The target is a pyridoxamine 5'-phosphate oxidase N-terminal domain-containing protein from Eubacteriales. Its site spans strands, loops and helices, mixing nonpolar side chains with polar and charged ones.

Target sequence: MENVNVVAKYLQDSKVWYLATNGEAGPDVRPMGIAIPYNGKLYFILAKPMNLHKQLQIDGKVAISAYYDEKILRLYGAAVLDDTDETKDAFISMSEQIEQMFPKEVIAPYYLKDTKASIGSMGGESESYEF

The binder is a nanobody that starts as: QVQLVETGGGLVQPGGSLRLSCTASGFTVSDSYMNWVRQAPGKGLEWLSGIFPDDGYTYYADSVKGRFTISRDNAKNTLYLQMNSLQPDDTAVYFCAKDIDPDGGFIFGPEFYIWGQGTQVTVSS

Folding the sequences together gives this model.
Amino acid sequence: MENVNVVAKYLQDSKVWYLATNGEAGPDVRPMGIAIPYNGKLYFILAKPMNLHKQLQIDGKVAISAYYDEKILRLYGAAVLDDTDETKDAFISMSEQIEQMFPKEVIAPYYLKDTKASIGSMGGESESYEF
Amino acid sequence: QVQLVETGGGLVQPGGSLRLSCTASGFTVSDSYMNWVRQAPGKGLEWLSGIFPDDGYTYYADSVKGRFTISRDNAKNTLYLQMNSLQPDDTAVYFCAKDIDPDGGFIFGPEFYIWGQGTQVTVSS
């Protein structure tokens, strides 16, 4: 819970962070803008027709990189689809923008498991987080 | 330079139809996540429909599902919105919008889209 919240807060504060995946044609990476701590898990969301969704259905292993506030976040984990109405309804209720921009049927929530993350400055101490 | 120009708005009676066009330049419509968005007088933005790159999967807000159809013509680099069974509460300025990253995650805010200037649709007797 606390580790998830620390990492989620950092990603939220960075505004834009980068998610790396294994695609059929090799490694891929793109910017991401949402990180939500929910039920003790770190979630992000995407749309089902996106190529990212197709990639994660084949291989859920991911890496994340972000640079914010003179610190570097590095994260490795596995993305797991949570395509339940309960989770989608929770996220829609948390943000009018999610509700207004995409129909519920298109939304694909994912959470991270087997996660190892570090946040730290280049010349200083880093903190490690697992969840 | 990326530009989007909407046309096809106008005055129509209730129950009528209009087709909106959005001509794009500086990028290829089929490579982008494209949307139709409207703003009714005194209201916020309402995302109506979108079409994804490649496969062209489409989605619709409940308020327009079954009445509106999004499509594109790649030869003309143009996005369309066919609007049928129009009602007075469909009165709004209609915009087409391009996501800045066709495969990026859910990045919120109108600043993450490129917008046209909009076209007025008025549904009135």
């Amino acid at each position: 819970m606390e580790n998830v919240n620390v990492v989620a807060k950092y990603l939220q504060d960075s505004k834009v962070w980068y998610l790396a995946t294994n695609g059929e044609a090799g490694p891929d990476v793109r910017p991401m803008g949402i990180a939500i701590p929910y039920n003790g898990k770190l979630y992000f969301i995407l749309a089902k027709p996106m190529n990212l969704h197709k990639q994660l259905q084949i291989d859920g292993k991911v890496a994340i990189s972000a640079y914010y506030d003179e610190k570097i976040l590095r994260l490795y984990g596995a993305a797991v689809l949570d395509d339940t109405d309960e989770t989608k309804d929770a996220f829609i209720s948390m943000s009018e923008q999610i509700e207004q921009m995409f129909p519920k049927e298109v939304i694909a929530p994912y959470y991270l498991k087997d996660t190892k993350a570090s946040i730290g400055s280049m010349g200083g101490e880093s903190e490690s987080y697992e969840f | 330079q990326v530009q989007l120009v909407e046309t096809g708005g106008g005055l129509v009676q209730p129950g009528g139809s209009l087709r909106l066009s959005c001509t794009a330049s500086g990028f290829t419509v089929s490579d982008s996540y494209m949307n139709w968005v409207r703003q009714a007088p005194g209201k916020g933005l309402e995302w109506l429909s979108g079409i994804f790159p490649d496969d062209g999967y489409t989605y619709y807000a409940d308020s327009v599902k079954g009445r509106f159809t999004i499509s594109r013509d790649n030869a003309k680099n143009t996005l369309y919105l066919q609007m049928n069974s129009l009602q007075p509460d469909d009165t709004a300025v209609y915009f087409c919008a391009k996501d800045i990253d066709p495969d990026g995650g859910f990045i919120f805010g109108p600043e993450f889209y490129i917008w046209g200037q909009g076209t007025q649709v008025t549904v009135s007797s």

All structures and binding outcomes described here are computed, not measured. Numbering runs sequentially along each chain and follows no antibody scheme. Each mutant is built from and compared with the incumbent, the best design so far.

What does F to P at position 108, in CDR3, do? It is predicted to improve binding, and becomes the incumbent. Phenylalanine lies against target I34, Q97, I98 and M101; proline keeps I34 and Q97 and adds G33. Some neighbouring contacts disappear too, so the benefit may come from stiffening the loop.

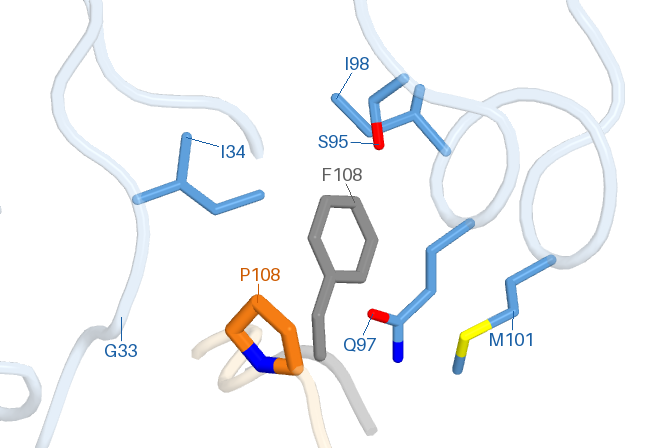
F to P at position 108, with the old side chain gray, the new one orange, and target residues including G33, I34 and Q97 blue. In every panel, a dashed line is a polar contact in that particular model; the text goes by what most predictions agree on, which may be fewer bonds.

How about F to I at position 52, in CDR2? Predicted binding is reduced, so F52 stays. Its ring covers target A47, P49 and M50, whereas isoleucine reaches only P49, suggesting that this patch suits a broad side chain.

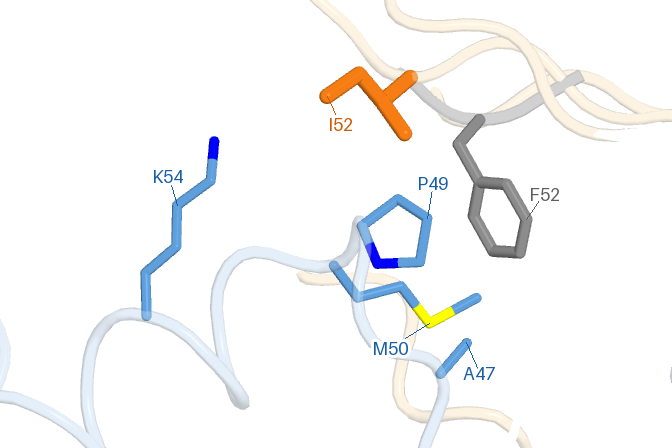
F to I at position 52, beside target A47, P49 and M50.

What follows from G to Y at position 109, in CDR3? Predicted binding is essentially unchanged, and the incumbent stands. Glycine grazes target Q97, while tyrosine rests against target K15. Contacts lost elsewhere may offset the new one.

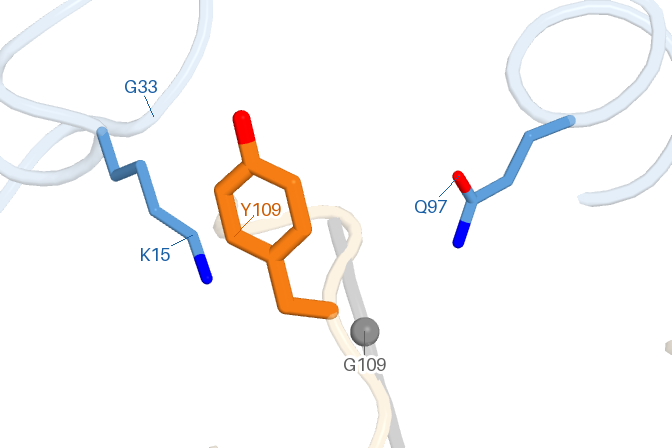
G to Y at position 109, with target K15, G33 and Q97.

What if CDR3 takes D to G at position 103 and G to L at position 105? The pair is predicted to weaken binding greatly and is dropped. Leucine meets target M50, but the aspartate's salt bridge to target R30 and hydrogen bond to N51 vanish. That polar loss is a plausible cause, though either edit could be responsible.

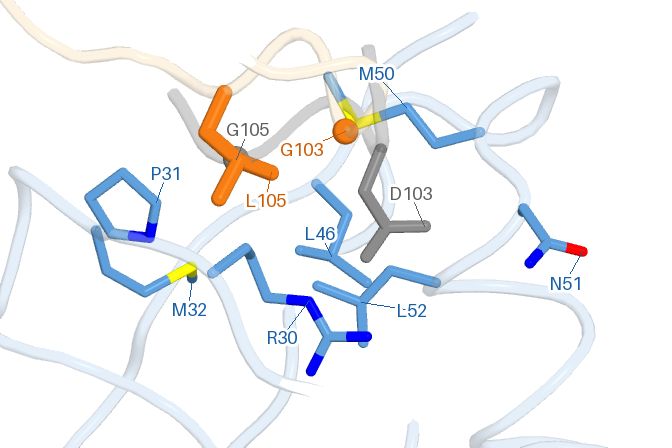
D to G at position 103 and G to L at position 105, near target R30, M50 and N51.

How does G to T at position 105 fare with F to L at position 106? This mutant is predicted to strengthen binding and takes over. The binder shifts, and L106 trades target I34, Q97 and M101 for M32, L46 and M50, retaining F102 and a backbone hydrogen bond with G33. Threonine, like glycine, only brushes the target, while framework K65 gains a salt bridge to target E105. Leucine may fit this nonpolar patch better, but neither edit is tested alone.

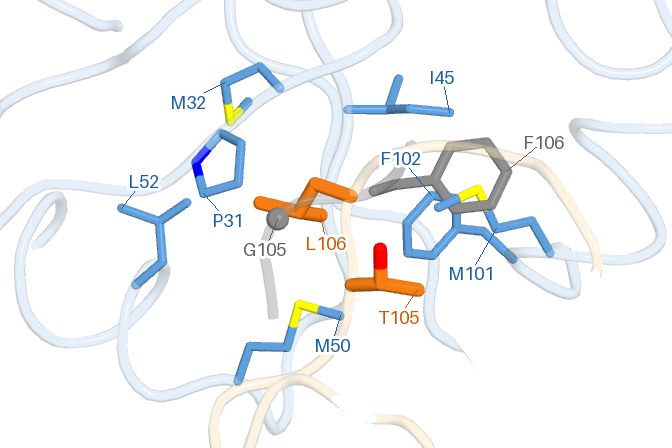
G to T at position 105 and F to L at position 106, among target M32, M50 and F102.

What comes of V to F at position 29 with I to V at position 107? Predicted binding is sharply reduced, and neither is kept. Position 29, in CDR1, has no lasting target contact either way, and in CDR3 valine meets the same target V16, P31, M32 and G33 as isoleucine. These contacts do not explain the drop.

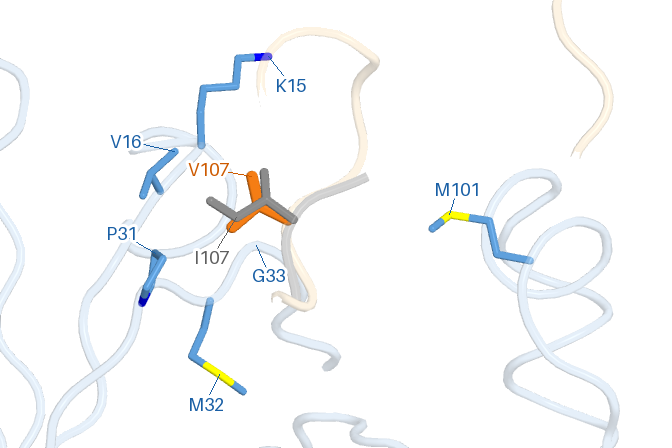
I to V at position 107, with target V16, P31, M32 and G33.

And Y to L at position 33 with Y to H at position 59? Together they are predicted to impair binding severely, so both tyrosines remain. In CDR1, position 33 loses target M50; in CDR2, histidine still meets target P103. Smaller side chains may cover the surface less well, but their separate effects are unknown.

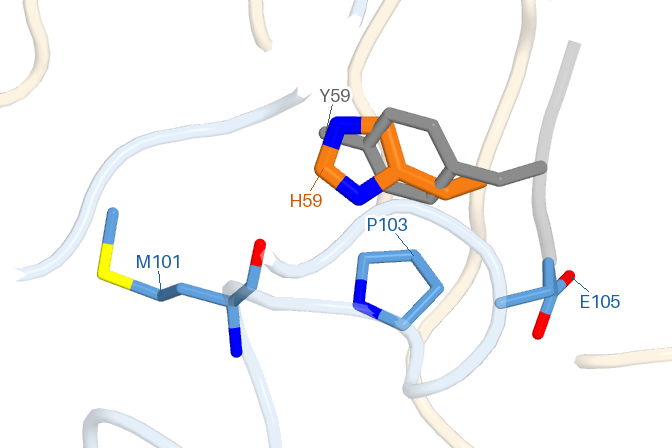
Y to H at position 59, near target M101, P103 and E105.

What happens with I to M at position 107? It is predicted to weaken binding and is set aside. Methionine retains target V16, P31 and M32 but loses G33. The stiffer, branched isoleucine may fit this surface more closely.

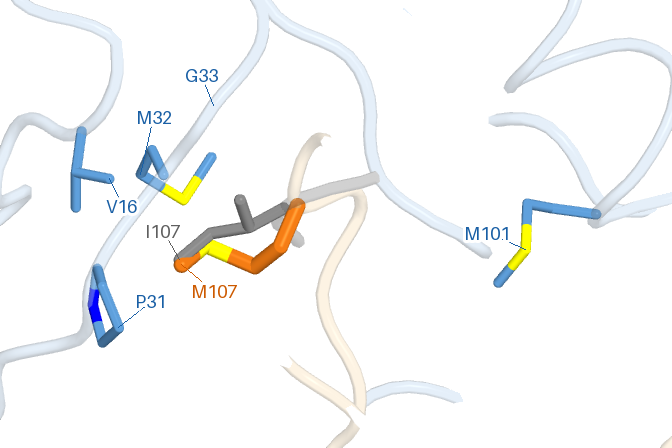
I to M at position 107, beside target V16, P31, M32 and G33.

Where does D to G at position 54, in CDR2, lead? Predicted binding is improved, giving a new incumbent. Neither residue holds a target contact, although binder Y59 now leans on target E105. The effect is probably indirect, through backbone freedom or the removal of a charge.

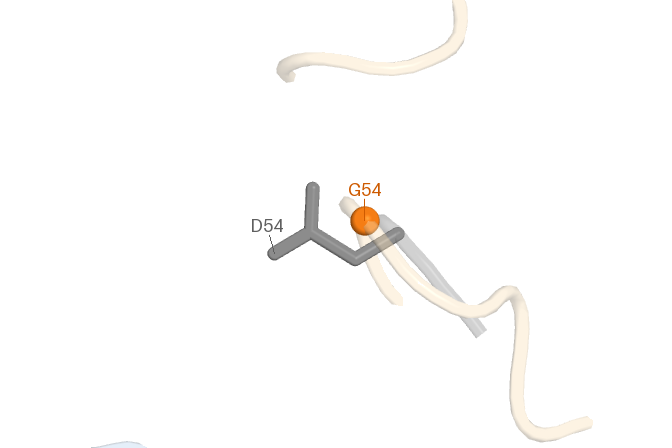
D to G at position 54, with no target residue close enough to draw.

What about F to Y at position 112, in CDR3? This edit is predicted to impair binding, and the incumbent holds. Phenylalanine has no stable target contact, and tyrosine only skims target V16. Binder Y59 loses target E105, but the contacts offer little further explanation.

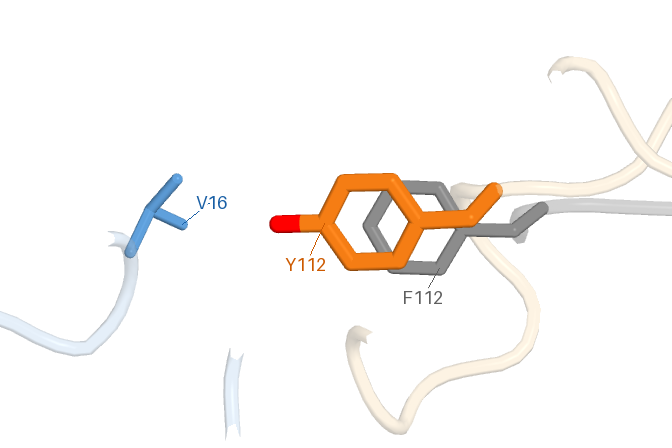
F to Y at position 112, near target V16.

What if Y to K at position 33 accompanies F to Y at position 112? Predicted binding is greatly improved, and both are carried forward. Since Y112 alone is unfavorable, the gain points to K33, at least in this pairing. Y33 lightly touches target P49 and M50, lysine makes no lasting contact, and Y112 again skims target V16. Lysine may instead let CDR2 settle: binder F52 gains target M50, and binder Y57 forms a hydrogen bond to target E105.

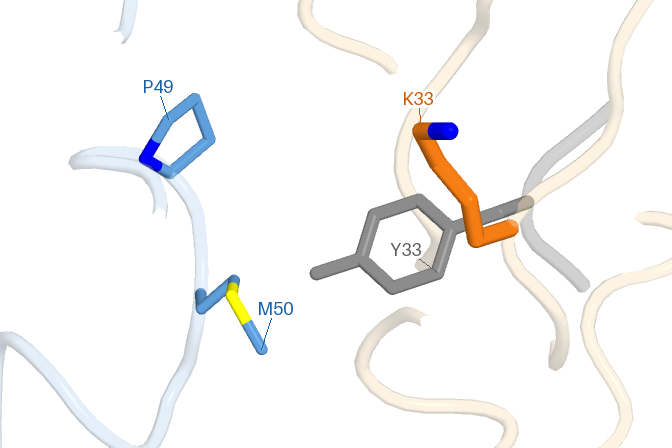
Y to K at position 33, with target P49 and M50.

How do L to D at position 106 and P to G at position 108 compare with the incumbent? They are predicted to weaken binding substantially and are discarded. Aspartate hydrogen-bonds to the backbone of target G33 and I34 but gives up L46 and M50. Glycine retains only a faint touch on target Q97. Burying a charge and loosening the loop could each be costly.

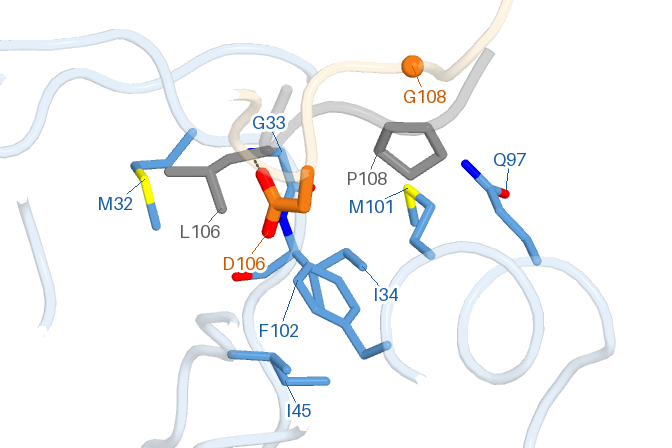
L to D at position 106 and P to G at position 108, among target M32, G33, I34 and Q97.

What is the effect of T to S at position 58, in CDR2? Predicted binding is about the same, so threonine stays. Both residues merely graze target E105, suggesting that the extra methyl group matters little.

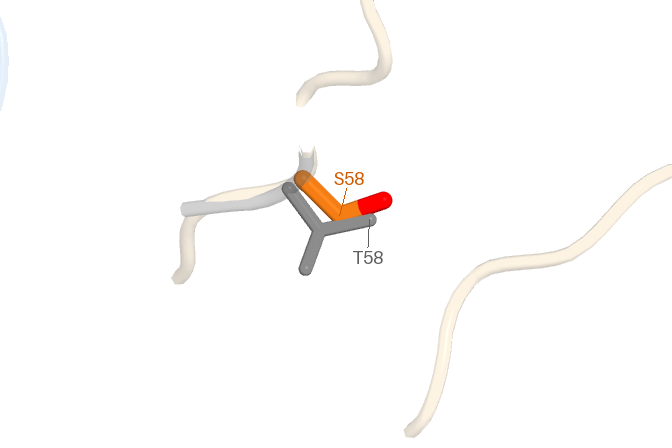
T to S at position 58, with no target residue near enough to show.

What results from F to P at position 52 with P to R at position 108? The mutant is predicted to impair binding greatly and is not adopted. The binder shifts, and P52 loses target A47 and M50, scarcely reaching P49. Arginine leaves target I34, Q97 and M101 to hydrogen-bond with the backbone of K15 and G33, close to that lysine's positive charge. Lost nonpolar contact and repulsion may both contribute.

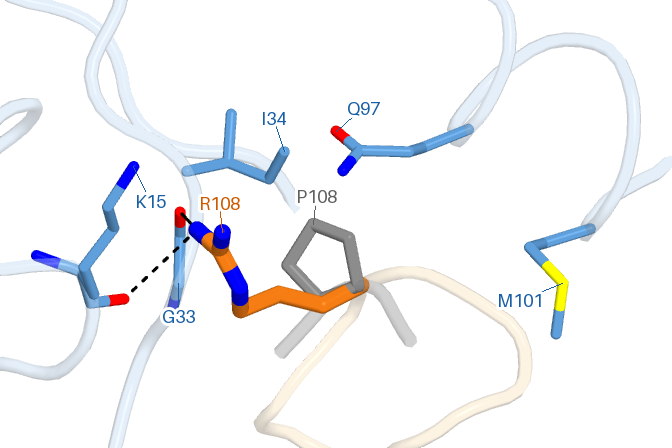
P to R at position 108, with target K15, G33, I34 and Q97.

What does D to V at position 103 do? Predicted binding is markedly reduced, and D103 remains. In the incumbent, aspartate sits against target M50 and N51 and hydrogen-bonds to the backbone of N51 and L52, where a helix begins. Valine contacts target R30 instead. A carboxylate suits the exposed amides at a helix start, so losing that match probably explains the drop.

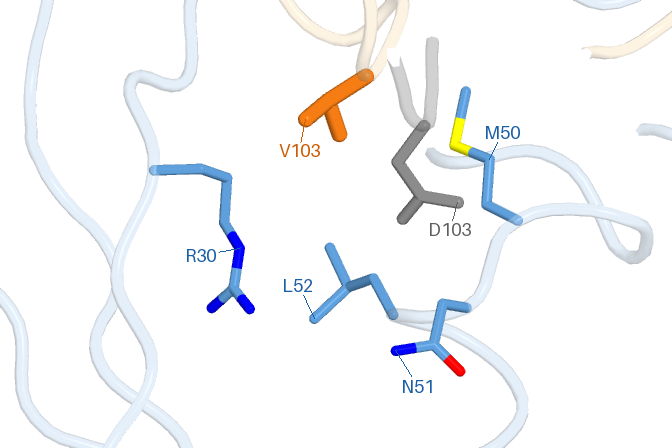
D to V at position 103, near target R30, M50, N51 and L52.

The best design overall carries K33, G54, T105, L106, P108 and Y112. Its predicted binding is greatly improved over the start, and its interface is modelled with confidence.

Its sequence is: QVQLVETGGGLVQPGGSLRLSCTASGFTVSDSKMNWVRQAPGKGLEWLSGIFPGDGYTYYADSVKGRFTISRDNAKNTLYLQMNSLQPDDTAVYFCAKDIDPDGTLIPGPEYYIWGQGTQVTVSS

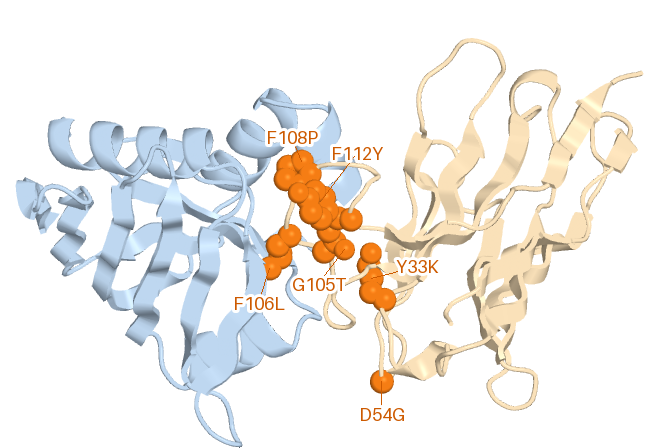
The whole final complex, with the target pale blue, the binder pale orange and side chains that differ from the start as orange spheres.

For this target, the predictions favor a CDR3 with a polar anchor and a compact nonpolar stretch. Binder D103 bonds to the backbone of target N51 and L52; L106 nestles among target M32, L46, M50 and F102; I107 covers target V16 and P31 through G33; and P108 meets target I34, Q97 and M101. They also favor aromatic residues alongside: F52 on target A47, P49 and M50, Y57 on target E105, Y59 on target P103, and framework W47 on target Q100. Away from direct contact, they prefer G54, and K33 paired with Y112.

The modelled results argue against replacing D103, shrinking F52 or putting methionine at 107. Less certainly, because the evidence comes from paired edits, they discourage a charge at 106 or 108 and glycine at 108.